The starting design is a nanobody that sits against several strands and loops of an AraC family transcriptional regulator from Cupriavidus.

Target sequence: MTEPPARAILYIHTVSGYCPMPLYQSDSILLEAYYFGDDSESLRLPCGSVCVGAGAILVDGIEPRQLQALRWTPDFLSFDAQGTRHRYPVSRPALVGPGQARFALL

Starting nanobody: EVQLVESGGGLVQPGGSLTLSCAASGSTFIIFIMAWYRQAPGKKRELVAGIKLDGSTEYADSVKGRFTISRDNAKNSVYLQMNSLRAEDTAVYYCAVKLLDNPTSEHWGQGTLVTVSS

The two are predicted to dock like this:
Amino acid sequence: MTEPPARAILYIHTVSGYCPMPLYQSDSILLEAYYFGDDSESLRLPCGSVCVGAGAILVDGIEPRQLQALRWTPDFLSFDAQGTRHRYPVSRPALVGPGQARFALL
Amino acid sequence: EVQLVESGGGLVQPGGSLTLSCAASGSTFIIFIMAWYRQAPGKKRELVAGIKLDGSTEYADSVKGRFTISRDNAKNSVYLQMNSLRAEDTAVYYCAVKLLDNPTSEHWGQGTLVTVSS
Repeated sequence: MTEPPARAILYIHTVSGYCPMPLYQSDSILLEAYYFGDDSESLRLPCGSVCVGAGAILVDGIEPRQLQALRWTPDFLSFDAQGTRHRYPVSRPALVGPGQARFALL
Repeated sequence: EVQLVESGGGLVQPGGSLTLSCAASGSTFIIFIMAWYRQAPGKKRELVAGIKLDGSTEYADSVKGRFTISRDNAKNSVYLQMNSLRAEDTAVYYCAVKLLDNPTSEHWGQGTLVTVSS
């Protein structure tokens, strides 16, 4: 199976619903929810990378138990990368692979 | 720069119905949260109902089953259908919004009076 390493690299791109740009290296995401009035929730989750696509954000390196323990629906996902804070309106996440979560863009 | 105009308030008998409307003007904004609050004389302002961009809703316990909030994103409008009205629903009702790009900042309408009385 001499092609698997190259195909494994290509497979990772295609399996993740490949999001060619932009891909960010970041060590955590911040999930936030805002409610009516002054109430809000936040949770910071460790991660390895964030891929921002046309309709979704894919986050890799997520511990599934931390995401499964989430008891509220996030409204925003943010992360720091390349010296800049990136923030996106999102909806309920789904686990889509080992350590991989998908957040639909609003 | 976002302007909110409430309408639909008035006098209604107990058990009656009203529909409140709130239209937001401002062509460059996406509204994240739209909500109705109310304030009766001598009481604190309270959340009545709210609706997020994704359609999720919240209601005060005192209005659950009687009031229904909805939004029309194309018109930047939010509606409150109030059924089975009671005297204790008498209040000035305010529309409030949070914008997507600044969800900690609230914008408020001037209010519309609802009076439930025989």

Residues are numbered sequentially along each chain, not by an antibody scheme. All structures are computed, and every statement about binding comes from a prediction rather than a measurement.

The binder's I33, L47 and E58 gather around F36 in a target loop, while its Y37, K52 and K98 form hydrogen bonds to the target backbone from Y34 to G37. K52 also makes a salt bridge with target D75. On the strands, binder F32, L100 and P103 lie against target F76, and binder P103 and T104 against target Y34.

The first step, F32Y+A35V in CDR1, reduces predicted binding. Originally, F32 rests on target D75 and F76, and A35 grazes target F36. The variant cannot be placed reliably on the target, so its contacts are unknown, and neither the added hydroxyl nor the bulkier valine can be singled out. The starting design remains the running best.

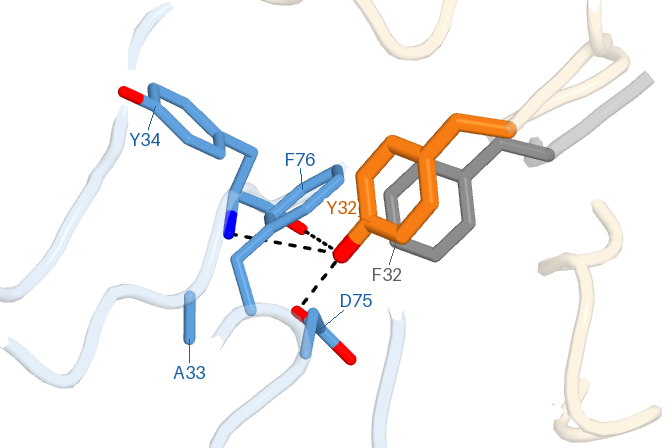
F32Y beside target A33, Y34, D75 and F76, with the old side chain in gray, the new in orange and target residues in blue. Throughout, dashed lines are the polar contacts of just the one model drawn; the text follows the consensus of the predictions, so the two can differ.

With I33A+P103Y, predicted binding is essentially unchanged. In CDR1, alanine keeps isoleucine's contact with target F36 but no longer reaches Y35. In CDR3, tyrosine retains proline's partners and adds a hydrogen bond to target R87. Elsewhere, binder K98 loses its bond to target Y35, and binder E106 is no longer close to target D38. Gains and losses may cancel, and neither mutation is kept.

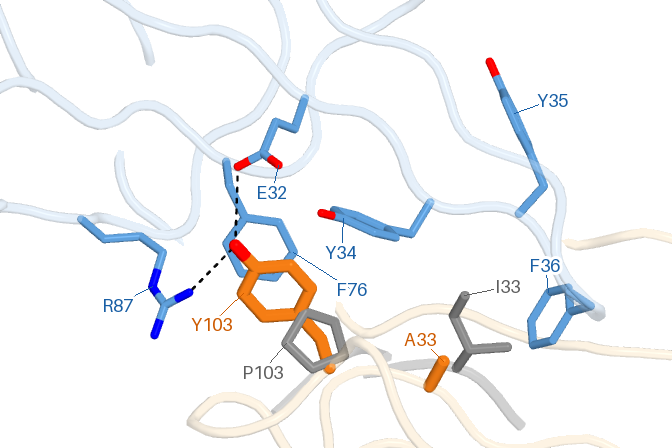
I33A+P103Y with target Y34, Y35, F36, F76 and R87.

E106Y, in CDR3, improves predicted binding. The glutamate sits near another negative charge, target D38. Tyrosine instead lies against target F36 and hydrogen-bonds to its backbone, as the binder's framework residue Y37 now does too. Relief of repulsion and a closer fit to the loop probably both help. This variant becomes the running best.

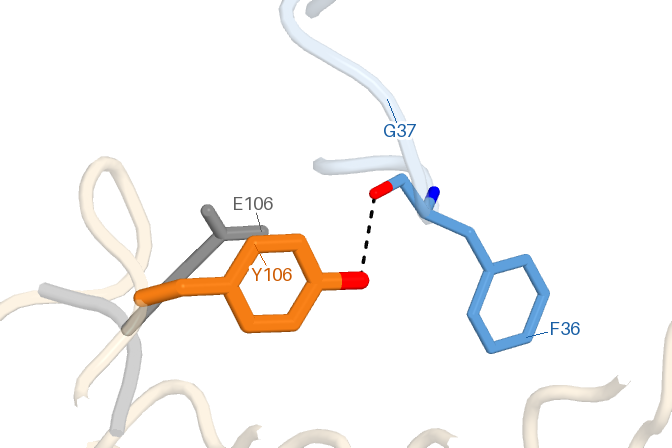
E106Y with target F36 and G37.

Predicted binding is reduced by Y106W at the same position. Tryptophan still leans on target F36 but lacks the backbone hydrogen bond, which suggests that tyrosine's hydroxyl supplies something a larger aromatic surface cannot replace. Y106 stays.

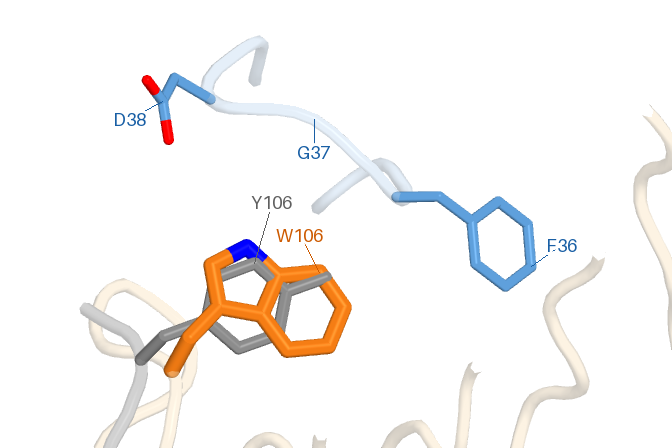
Y106W beside target F36, G37 and D38.

In CDR2, K52R reduces predicted binding. Like lysine, arginine bonds to the backbone of target Y34, touches F36 and pairs with D75, and binder F32 even gains contact with Y34. The contacts do not explain the loss, though the broad guanidinium group may fit less comfortably than a compact amine.

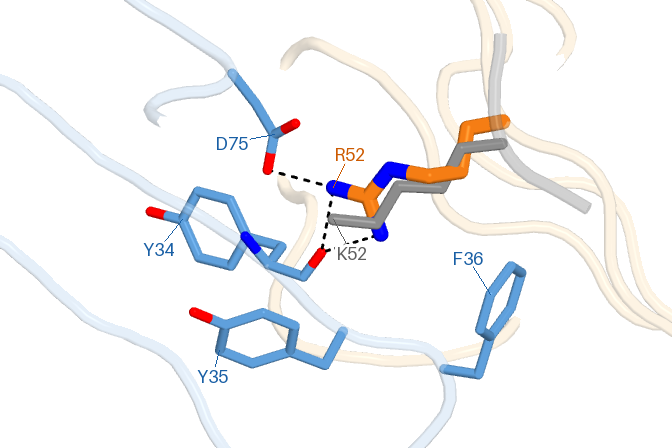
K52R with target Y34, Y35, F36 and D75.

E58Y, also in CDR2, leaves predicted binding about the same. Glutamate and tyrosine both rest against target F36, so an aromatic ring appears to offer nothing extra here. The running best keeps E58.

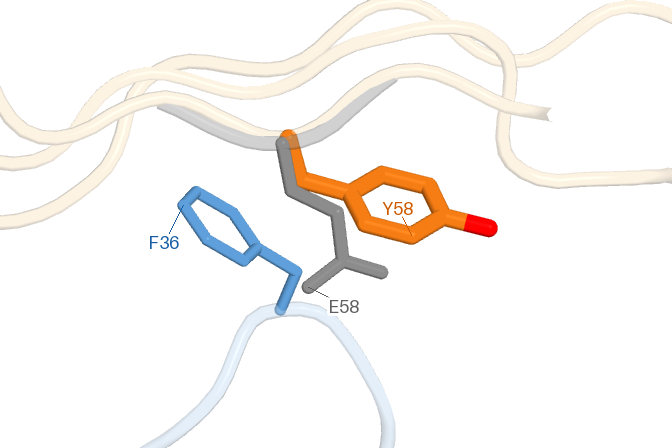
E58Y next to target F36.

The next step is G50M, and predicted binding is greatly reduced. This CDR2 glycine only skims target F36. Methionine presses against Y35 and F36, and the nanobody shifts: its F32 and A60 gain contacts, but its I33 and K52 come away from F36, and its Y37 loses the bond to that residue's backbone. Having no side chain, glycine probably leaves room for the target's ring.

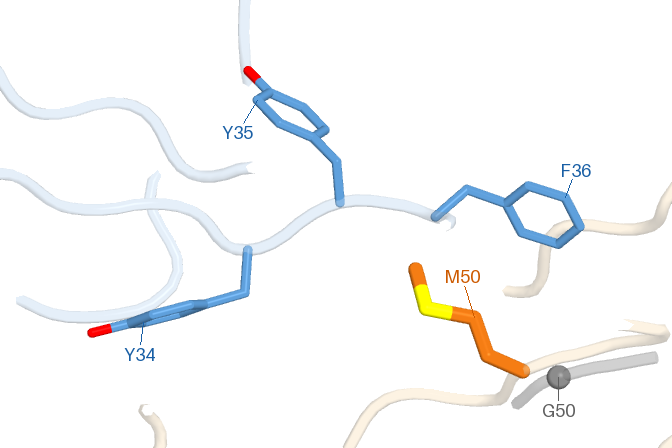
G50M with target Y34, Y35 and F36.

Predicted binding holds steady with E58N. Asparagine maintains the contact with target F36, and binder F32 picks up target Y34 without evident benefit. Position 58 seems tolerant, since acidic, aromatic and small neutral polar side chains fare alike. The mutation is not carried forward.

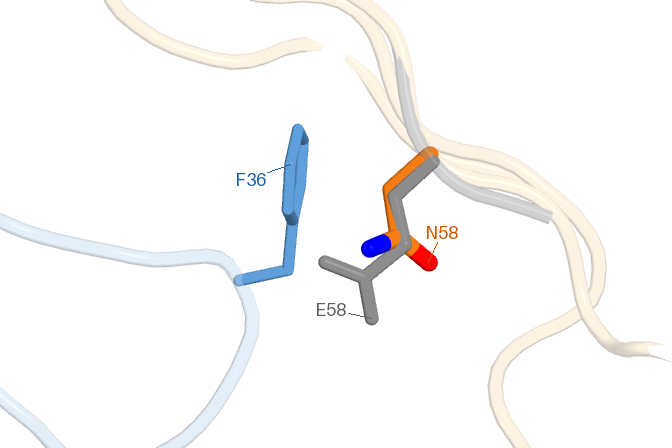
E58N next to target F36.

K52V sharply reduces predicted binding. Valine preserves the nonpolar contact with target F36 but can form neither the hydrogen bond to the Y34 backbone nor the salt bridge to D75. Much of lysine's value therefore seems to lie in its charged tip.

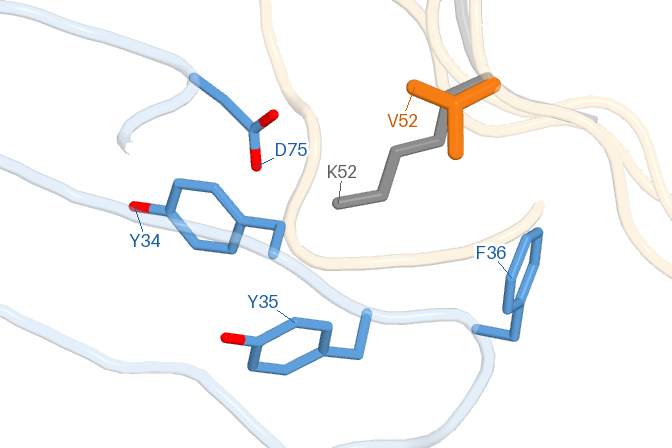
K52V with target Y34, Y35, F36 and D75.

With K52N, predicted binding is reduced as well. Asparagine is polar, but it is short and uncharged, and lysine's bonds give way to glancing contact with target F36 and D75. Polarity without reach or charge appears insufficient, and K52 stays.

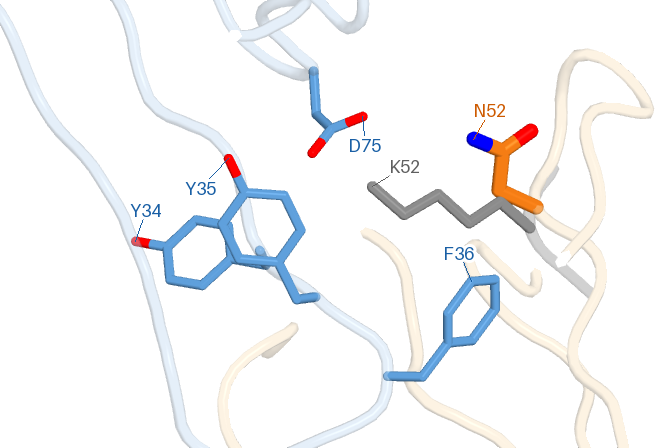
K52N with target Y34, Y35, F36 and D75.

S56R, in CDR2, gives improved predicted binding. Serine hardly meets the target, just brushing F36, whereas arginine extends along target T73 and forms a salt bridge with D75. Binder D54 also gains a hydrogen bond to target S91. A long, positive side chain seems well suited to the approach to this aspartate, and R56 joins Y106 in the running best.

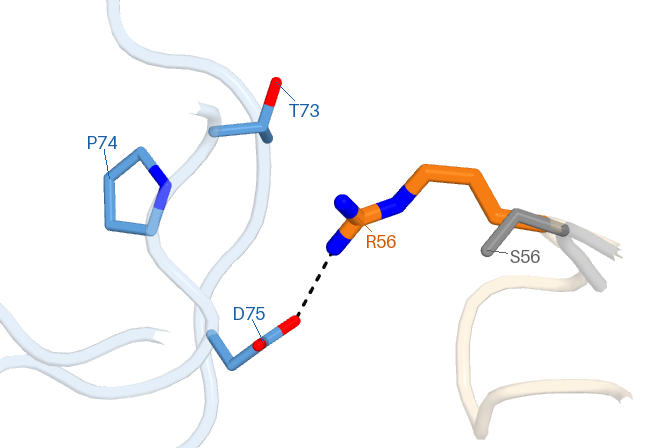
S56R with target T73, P74 and D75.

Back in CDR3, Y106I reduces predicted binding. Isoleucine loses the hydrogen bond to the backbone of target F36 and most of the contact with that residue. Taken with the tryptophan result, this points to a preference for a ring that carries a well-placed hydroxyl.

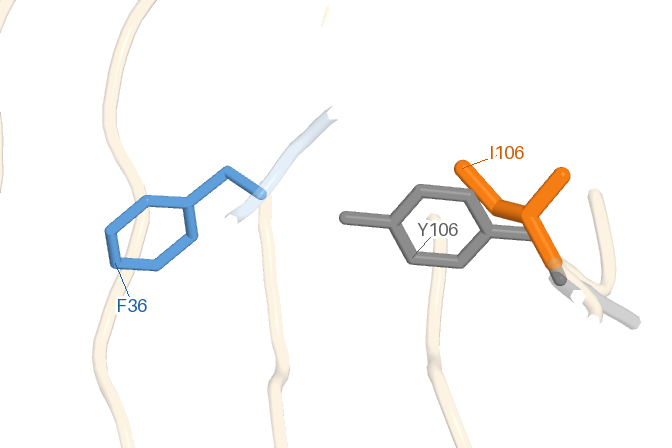
Y106I next to target F36.

When K52N is made again, now alongside R56, predicted binding is greatly reduced. As before, the bond to target Y34 and lysine's salt bridge disappear, leaving only faint contact with target F36 and D75. R56 apparently cannot stand in for the lysine, although the contacts do not show why the cost is larger this time.

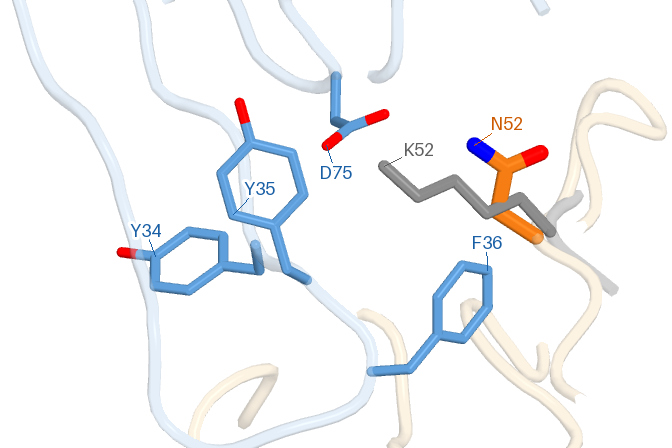
K52N shown against target Y34, Y35, F36 and D75.

Predicted binding is improved by L100V in CDR3. Leucine touches target F76 and P89. Valine keeps F76 and gives up P89, while its backbone forms a hydrogen bond to target R87. The shorter side chain may let the main chain settle nearer the target strand. V100 is carried forward.

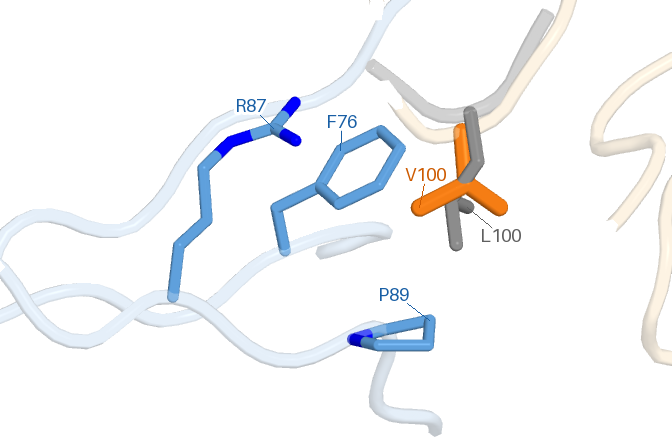
L100V with target F76, R87 and P89.

The pair I30R+D101Q improves predicted binding, and both mutations enter the running best. In CDR1, I30 has no consistent partner, but arginine reaches the backbone of target L106 with a hydrogen bond. In CDR3, position 101 stays at the fringe of target R87 with either side chain. The new bond is a plausible cause, but neither mutation is tested alone, so the credit cannot be assigned.

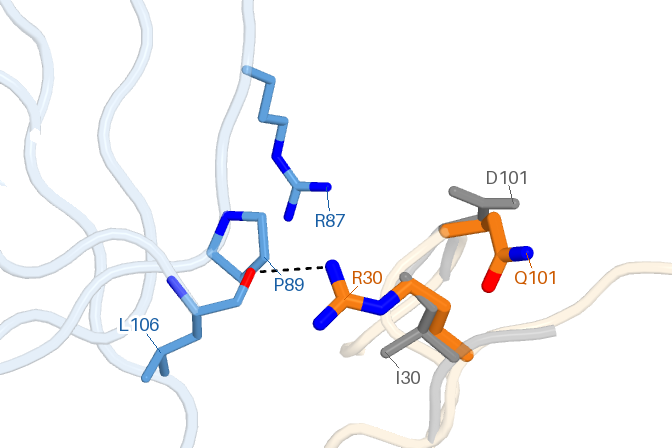
I30R+D101Q with target R87, P89 and L106.

G50E brings a large reduction in predicted binding. Where glycine makes little contact, glutamate lies against target F36 and bonds to its backbone. However, binder Y37 loses its own bond there, and binder K52 and E58 lose touch with F36. As with methionine, filling this space seems to disrupt more than it adds, and glycine is retained.

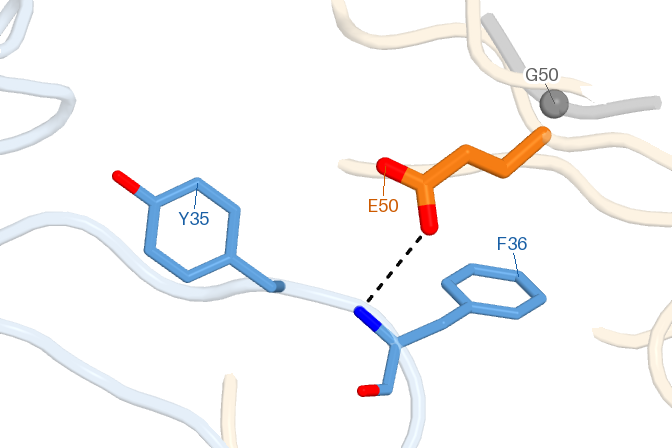
G50E with target Y35 and F36.

After F32L in CDR1, predicted binding is roughly unchanged. Leucine still covers target D75 and F76 but not Y34. Meanwhile binder I33 gains contact with target Y35, and binder P103 parts from target R87. A nonaromatic hydrophobic residue appears adequate here, but the running best keeps F32.

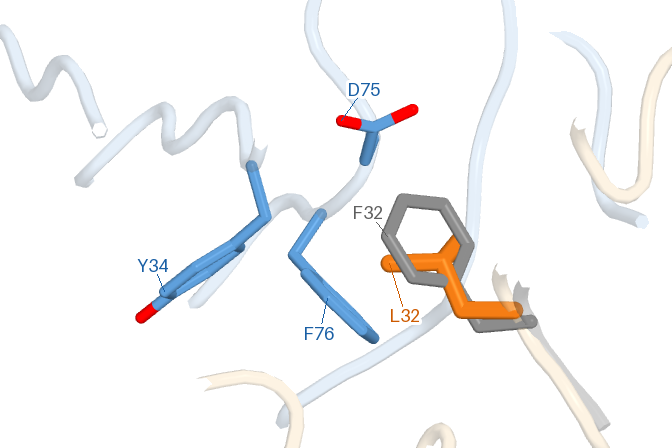
F32L with target Y34, D75 and F76.

The best design of the series carries I30R+S56R+L100V+D101Q+E106Y. Its predicted binding is greatly improved over the start, and its interface is modelled with confidence.

Final nanobody: EVQLVESGGGLVQPGGSLTLSCAASGSTFRIFIMAWYRQAPGKKRELVAGIKLDGRTEYADSVKGRFTISRDNAKNSVYLQMNSLRAEDTAVYYCAVKLVQNPTSYHWGQGTLVTVSS

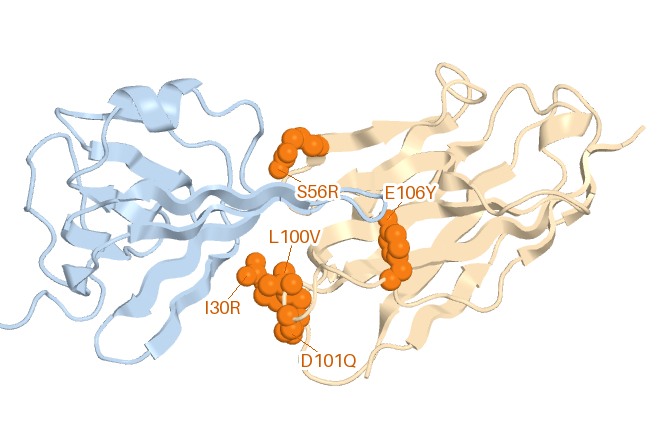
The whole final complex, with the target in pale blue, the binder in pale orange and the side chains that differ from the start as orange spheres.

Against this target, the predictions favor a binder that surrounds target F36 without crowding it and hydrogen-bonds to the backbone of that loop. On the binder, this means tyrosine at 106, supported by Y37 and K98, with I33 and L47 beside the ring and glycine at 50 to leave space. Near target D75 they favor positive charge, specifically lysine at binder position 52, which also reaches the target backbone, and arginine at 56.

Over target F76, the predictions favor hydrophobic binder residues: phenylalanine or leucine at 32, and valine in preference to leucine at 100. Binder R30 and Q101 are supported only as a pair, and position 58 accepts varied chemistry. The changes to avoid are a long side chain at 50, replacement of K52 even by arginine, and exchange of Y106 for a residue that misses its backbone bond or puts negative charge beside target D38.